# Designing an antibody Fv against a Cetobacterium DUF1653 domain-containing protein

Target: MNKNLWKNNKNSKLYEVLNYNILNCTNEQDGQIMYLYRVFSEEVLDSEGNEKLFVRSEDEFKTKFTKYSL

Starting heavy (HC) and light (LC) variable domains, each numbered sequentially: VH: QVQLQQSGAELVKPGASVKLSCKASGYTFTDYFMHWVKQRPGQGLEWIGEIAPGEGVTNYNQIFEGKATLTVDKSSTTAYLQLSSLTSEDSAVYYCARIDSPILTIAYWGQGTSVTVSS VL: DIVMTQSPSSLTVTAGEKVTMTCKSSQSLLVSRLKKNFLTWYQQIPGQPPKLLIYWASKRYSGVPDRFTGSGSGTDFTLTISSVQAEDLAVYYCQNVYDPPYTFGVGTKLELK

Predicted starting complex, target first:
Amino acid sequence: MNKNLWKNNKNSKLYEVLNYNILNCTNEQDGQIMYLYRVFSEEVLDSEGNEKLFVRSEDEFKTKFTKYSL
Amino acid sequence: QVQLQQSGAELVKPGASVKLSCKASGYTFTDYFMHWVKQRPGQGLEWIGEIAPGEGVTNYNQIFEGKATLTVDKSSTTAYLQLSSLTSEDSAVYYCARIDSPILTIAYWGQGTSVTVSS
Amino acid sequence: DIVMTQSPSSLTVTAGEKVTMTCKSSQSLLVSRLKKNFLTWYQQIPGQPPKLLIYWASKRYSGVPDRFTGSGSGTDFTLTISSVQAEDLAVYYCQNVYDPPYTFGVGTKLELK
């Protein structure tokens, strides 16, 4: 079963979490667990042609996304 | 074996509300989104919405917002569809359905519940 | 919303004939990362719930006879029944499973002469 797909609660689109264990090292957020994720259905590119990746804290991610069983 | 057992036929008056049930068995209820689908006589299928049973998070087709409300009772592994302010256009068969997660599509259907709205 | 257009609305054929029906979507249903089209075909025999036939546009679900073939990509999809049997009399629906709302086509009704 693929545990890496989550549905965004607002837009209902699927996202893929690439890494569940990224640490925030910014002073006031030091040690906070971050999720690295991307749009699942397509490649979304930034202004330099690289795949657009997103980072959000574990707590906020779980509030805004619902795990999607695959 | 996955089973979705729906409640019996409803005969209701215009302006009333009705709450339809879908009892799930044969799998872990909170692991899979539940979908609801409407089928009017002589017409095709319309997707109403989906609910994540663990979190209670819903996603509705906008044409059913204000009409349909999806809920669950985890302890009884039962999903519910409530229809409000009934009109003759709500007369239909209503299906609950579950996805097959590896293929990301609906594979398991309840037997359907007929709702007839008449004065 | 993704609009699903099915044609023809009905077919009347003789048992053993090959039939083809189409489904067109208003947007591509191809999930490029997976190289899969999120298009599903269902069969609905009168008085029964829909039954899953084809997923990812071309893959038969378990227990579906091999006379049913799904094909197409992007926006144009086809369901073919190579030799129609009496038990194939039904309405056939396609469904967008790419993005919500997960819309259906209006169906193609298959009848025997």

All structures and binding outcomes here are computed predictions, not measurements.

## Design 1

Q: What do the replacements HC N59V + S101D do?

A: They are predicted to diminish binding, so the parent stays. In CDR-H2, valine cannot make Asn59's hydrogen bond to target Ser12. In CDR-H3, aspartate adds charge where Ser101 grazes target Ser69 and Leu70. No reliable pose emerges, leaving the cause open.

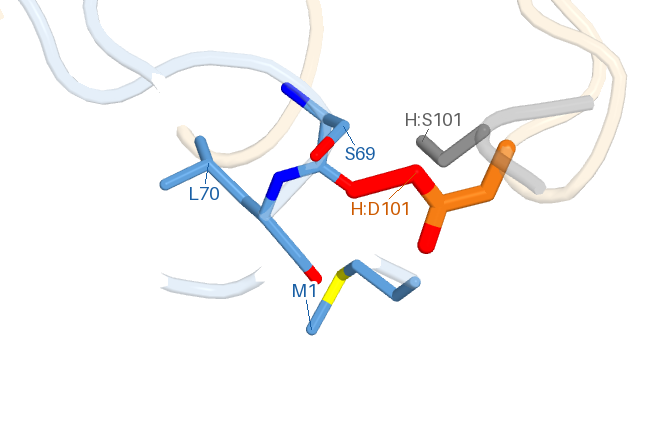
HC S101D near target Met1, Ser69 and Leu70, with the old side chain gray, the new one orange and target residues blue. Only one of the repeated predictions is pictured each time, with dashes for its possible hydrogen bonds; only those that persist from model to model count as bonds in the text.

## Design 2

Q: How does HC D31T + LC Y102W fare?

A: The calculation disfavors it, and it is dropped. HC Asp31 in CDR-H1 only brushes target Ser69, while LC Tyr102 in CDR-L3 hydrogen-bonds to target Lys7. Tryptophan is bulkier and lacks the hydroxyl, a plausible cost, though the new binding mode is uncertain.

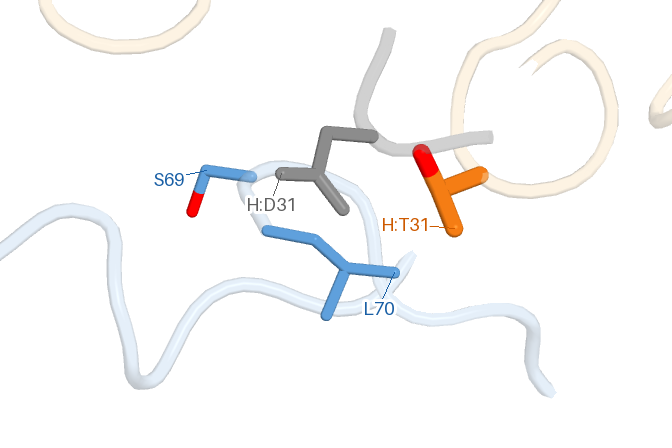
HC D31T beside target Ser69 and Leu70.

## Design 3

Q: What about HC F33M + LC Y98H + LC D99S?

A: This design underperforms in silico and is set aside. In the parent, HC Phe33 lies against target Lys7, Thr66 and Tyr68, LC Tyr98 touches target Ser41, and LC Asp99 forms a salt bridge with target Lys13. Trading away two large rings may cost packing, but there is no dependable pose to check.

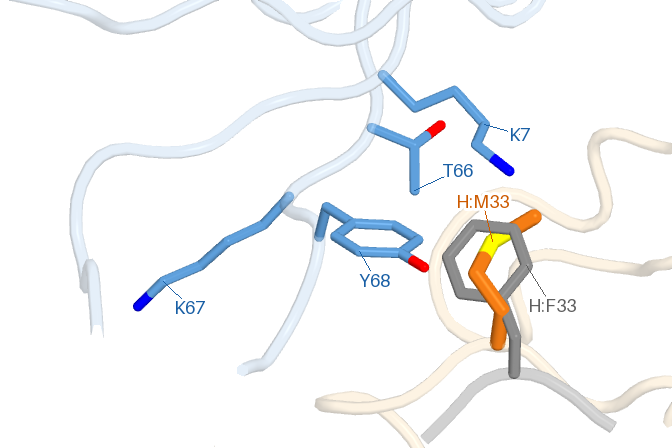
HC F33M with target Lys7, Thr66, Lys67 and Tyr68.

## Design 4

Q: What follows from HC F33N + HC E55Q + LC P100K?

A: The combination is computed to be highly unfavorable and is discarded. HC Phe33 loses its ring, HC Glu55 beside target Thr66 loses its charge, and LC Pro100, resting on target Ser12, becomes positive. All could suit this lysine-rich surface poorly, although the model cannot place the antibody with confidence.

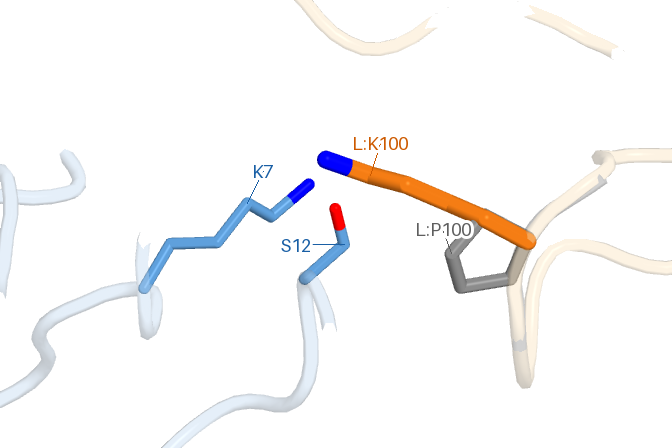
LC P100K near target Lys7 and Ser12, with the variant laid onto the parent's pose.

## Design 5

Q: And HC Y32T + S101D?

A: Predicted binding diminishes, and the parent stands. HC Tyr32 and Ser101 only skim the target, at Met1 and at Ser69 and Leu70 respectively. Such light contacts explain little, and the pose is unresolved. Aspartate at HC 101 again accompanies a setback, though never tested alone.

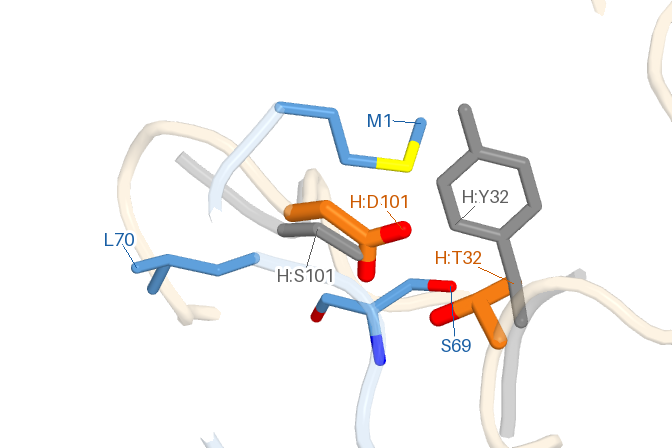
HC S101D and Y32T near target Met1, Ser69 and Leu70, with the variant laid onto the parent's pose.

## Design 6

Q: What happens with HC V57I + LC R33G + LC D99N?

A: The calculation strongly disfavors it, so none is kept. LC Arg33 in CDR-L1 packs against target Arg38 despite their like charges, hydrogen-bonds to the backbone of target Val39 and Phe40, and pairs with target Glu51. Glycine has no side chain for this work, making it the likeliest cause. However, HC Val57 against target Asn9 and the salt-bridging LC Asp99 also change, and no trustworthy pose results.

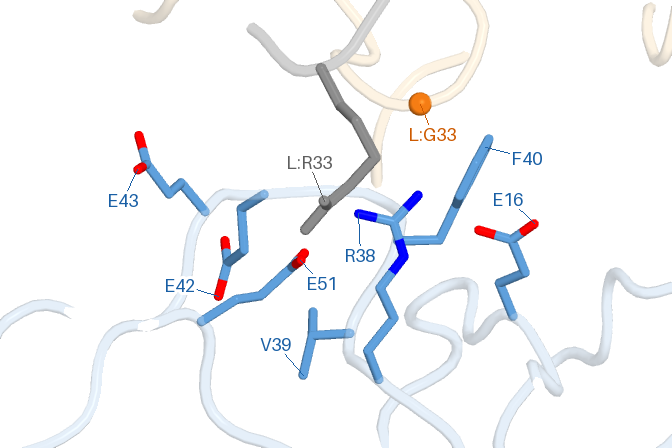
LC R33G with target Arg38, Val39, Phe40, Glu51 and neighbors.

## Design 7

Q: How does HC I99W + LC R33I + LC L34F compare?

A: It is computed to be unfavorable and goes no further. Isoleucine cannot supply LC Arg33's polar bonds. Larger rings may also crowd the sites where HC Ile99 meets target Tyr68 and LC Leu34 meets target Phe40. With the pose in doubt, both ideas remain inferences.

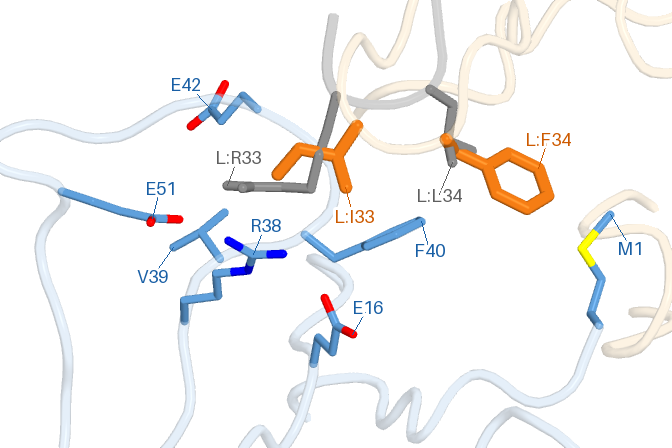
LC R33I and L34F with target Arg38, Val39, Phe40, Glu51 and neighbors.

## Design 8

Q: What do LC V31M + D99P do?

A: They are predicted to boost binding, and this design becomes the parent. LC Val31 touches target Ser41, and the longer methionine reaches target Phe40 too. LC Pro99 gives up the salt bridge to target Lys13 and makes no lasting contact. Meanwhile, LC Tyr98 gains packing on that lysine and a hydrogen bond to target Ser41, and HC Asn59 bonds to the target Asn9 backbone. Better packing may outweigh the lost charge pair.

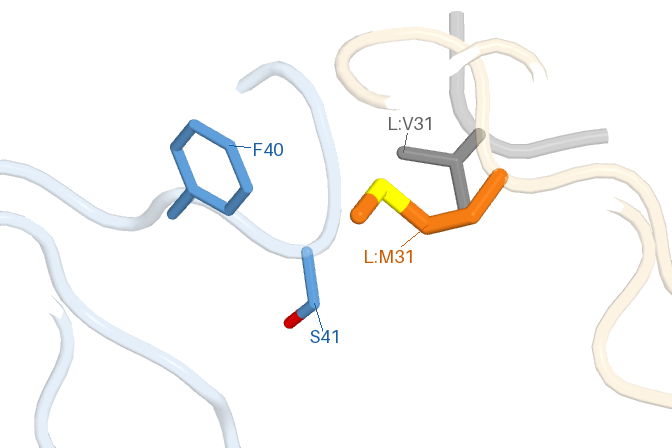
LC V31M beside target Phe40 and Ser41.

## Design 9

Q: How does HC P102R + LC L34I fare?

A: It outperforms the parent in silico, and both replacements carry forward. HC Arg102 only grazes target Leu70, where proline packed, and LC Ile34 meets target Phe40 as leucine did. HC Val57 loses contact with target Lys10. These contacts do not explain the gain.

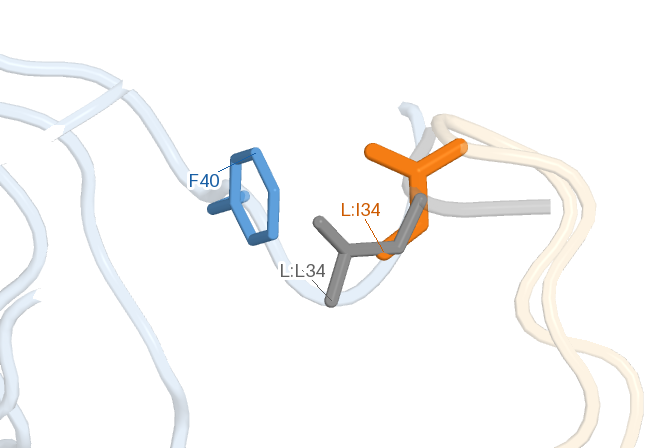
LC L34I beside target Phe40.

## Design 10

Q: What about HC D31I + F33Y + N59Q?

A: Binding is predicted to diminish sharply, so the parent remains. The pose shifts, and HC Ile31 meets target Leu70, whereas aspartate skimmed target Thr66 and Lys67. HC Tyr33 lies on target Tyr68 in place of phenylalanine's partners Lys7, Asn9 and Thr66. HC Gln59 keeps the bond to target Ser12 but loses the Asn9 backbone.

HC Ala52 and Glu55 also release target Asn9, and HC Glu50 loses its bond to target Ser12. Fresh contacts with target Thr66 and Leu14 apparently cannot make up for this loosened grip.

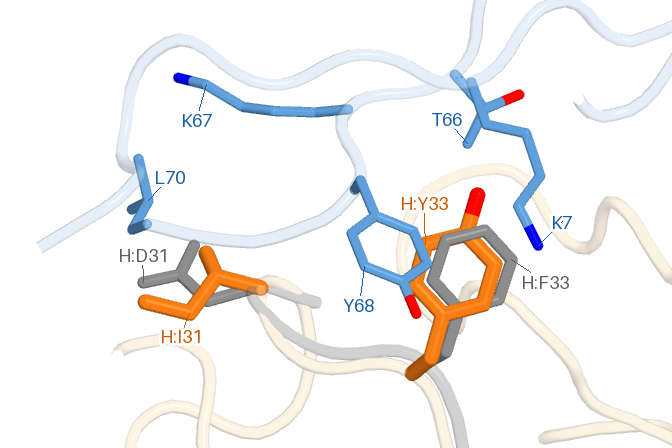
HC F33Y and D31I with target Lys7, Thr66, Lys67, Tyr68 and Leu70, the old binder laid onto the new pose.

## Design 11

Q: What follows from HC I99V + HC S101L + LC I34L?

A: The calculation favors this design, which becomes the parent. HC Ser101 shares a backbone hydrogen bond with target Leu70, whereas leucine packs across target Tyr68, Ser69 and Leu70, plausibly suiting that largely nonpolar patch. HC Val99 still meets target Tyr68, and the restored LC Leu34 still meets target Phe40. Further packing joins HC Val57 to target Lys10, HC Arg102 to target Leu70, and LC Met31 to target Leu14.

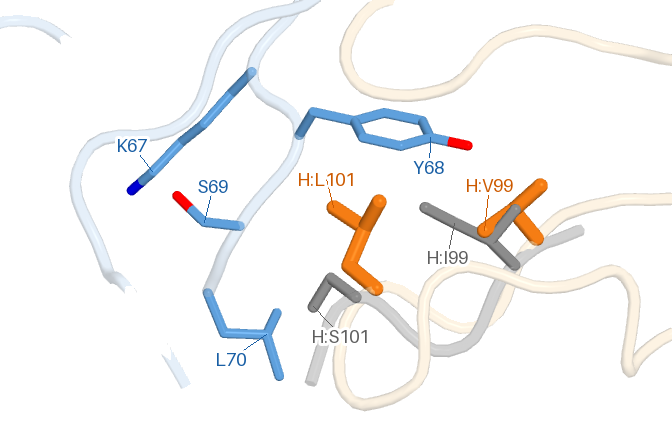
HC S101L and I99V with target Lys67, Tyr68, Ser69 and Leu70.

## Design 12

Q: And HC V57T + LC P100E?

A: The pair underperforms by a wide margin in silico and is dropped. HC Thr57 keeps target Asn9 but loses Lys10. LC Glu100 retains proline's packing on target Ser12, hydrogen-bonds to it, and forms a salt bridge with target Lys7. Yet HC Glu50 loses its bond to target Ser12, and LC Arg33 loses target Arg38 and Val39. The new glutamate may compete with HC Glu50 for the same partners.

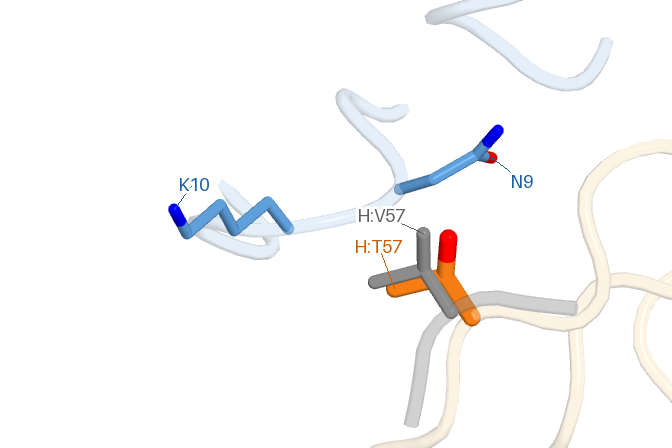
HC V57T beside target Asn9 and Lys10.

## Design 13

Q: What happens with HC P53V + HC V57T + LC V97T?

A: The result is computed to be favorable and becomes the parent. HC Thr57 here touches both target Asn9 and Lys10, as valine did, which casts suspicion on LC P100E in Design 12. HC 53 and LC 97 make no persistent target contact before or after, so may act through loop shape. HC Glu55 gains packing on target Asn9, and HC Leu104 on target Met1.

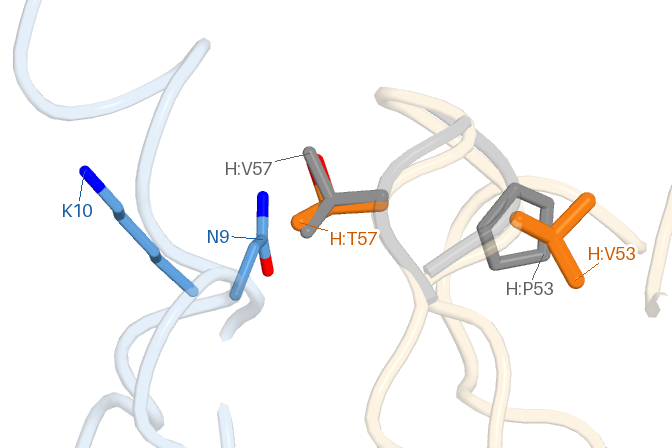
HC V57T and P53V with target Asn9 and Lys10.

## Design 14

Q: How does HC D31L + A52V + V99E compare?

A: It is heavily disfavored by the calculation and is not kept. HC Leu31, like aspartate, scarcely reaches the target. HC Val52 still touches target Asn9, but HC Phe33 and Glu55 lose that residue, perhaps because valine takes more room than alanine. HC Glu99 still meets target Tyr68, placing a charge where a nonpolar side chain sat. New contacts with target Tyr68 and Glu42 do not appear to compensate.

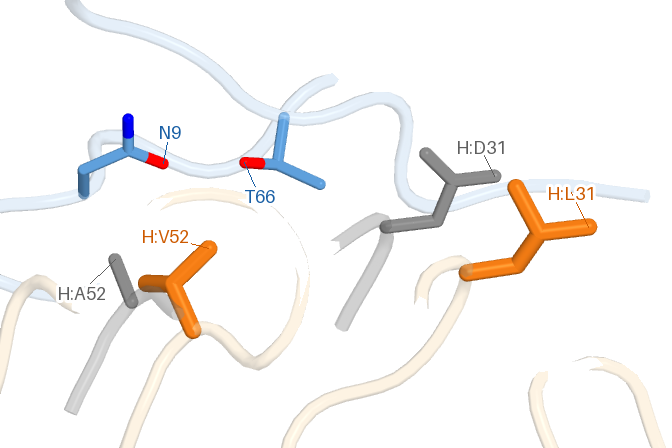
HC A52V and D31L with target Asn9 and Thr66.

## Design 15

Q: What do HC L101A + LC Y98F do?

A: They are predicted to diminish binding greatly, and the parent is retained. The shorter HC Ala101 keeps target Tyr68 but loses Leu70. Lacking a hydroxyl, LC Phe98 still packs against target Leu14 and Ser41 but forfeits the Ser41 hydrogen bond, and contact with target Lys13 goes too. LC Arg33 also leaves target Arg38. Either replacement could be responsible.

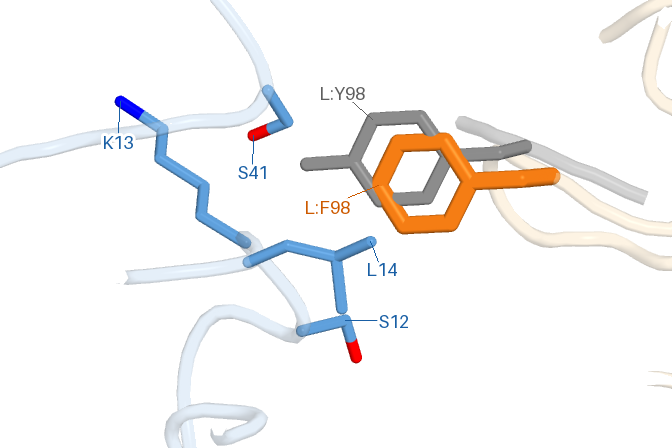
LC Y98F with target Ser12, Lys13, Leu14 and Ser41.

## What the target wants

Design 13 is the best overall, far outperforming the start in silico with a confidently modelled interface. It carries HC P53V + V57T + I99V + S101L + P102R and LC V31M + V97T + D99P.

Final sequences: VH: QVQLQQSGAELVKPGASVKLSCKASGYTFTDYFMHWVKQRPGQGLEWIGEIAVGEGTTNYNQIFEGKATLTVDKSSTTAYLQLSSLTSEDSAVYYCARVDLRILTIAYWGQGTSVTVSS VL: DIVMTQSPSSLTVTAGEKVTMTCKSSQSLLMSRLKKNFLTWYQQIPGQPPKLLIYWASKRYSGVPDRFTGSGSGTDFTLTISSVQAEDLAVYYCQNTYPPPYTFGVGTKLELK

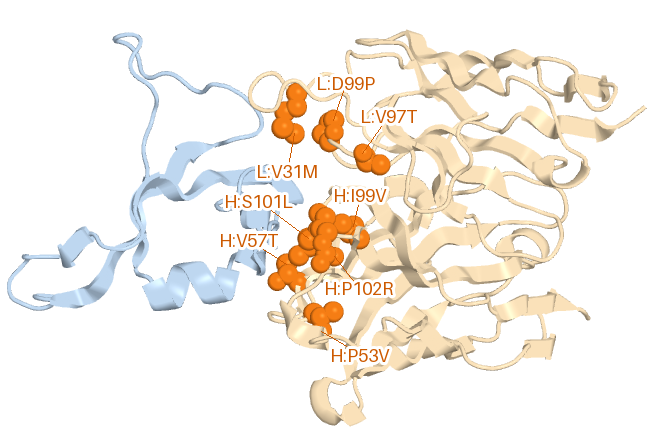
The final complex, with the target pale blue, the binder pale orange and side chains that differ from the start as orange spheres.

Replacements always came in groups, so preferences at single positions are inferred. Around target Lys7, Asn9 and Ser12, the predictions favor aromatic HC Phe33, small HC Ala52, and the polar bonds of HC Glu50, Glu55 and Asn59 and LC Tyr102. HC Glu55 also pairs with target Lys64.

At target Tyr68 and Leu70, they favor aliphatic HC Val99, Leu101 and Leu104. Around target Phe40 and Ser41, they favor nonpolar LC Met31 and Leu34, the ring and hydroxyl of LC Tyr98, and LC Arg33 reaching target Glu51.

The predictions argue against acids at HC 99 or 101, either charge at LC 100, removing LC Arg33 or HC Phe33, and loosening the hold on target Asn9.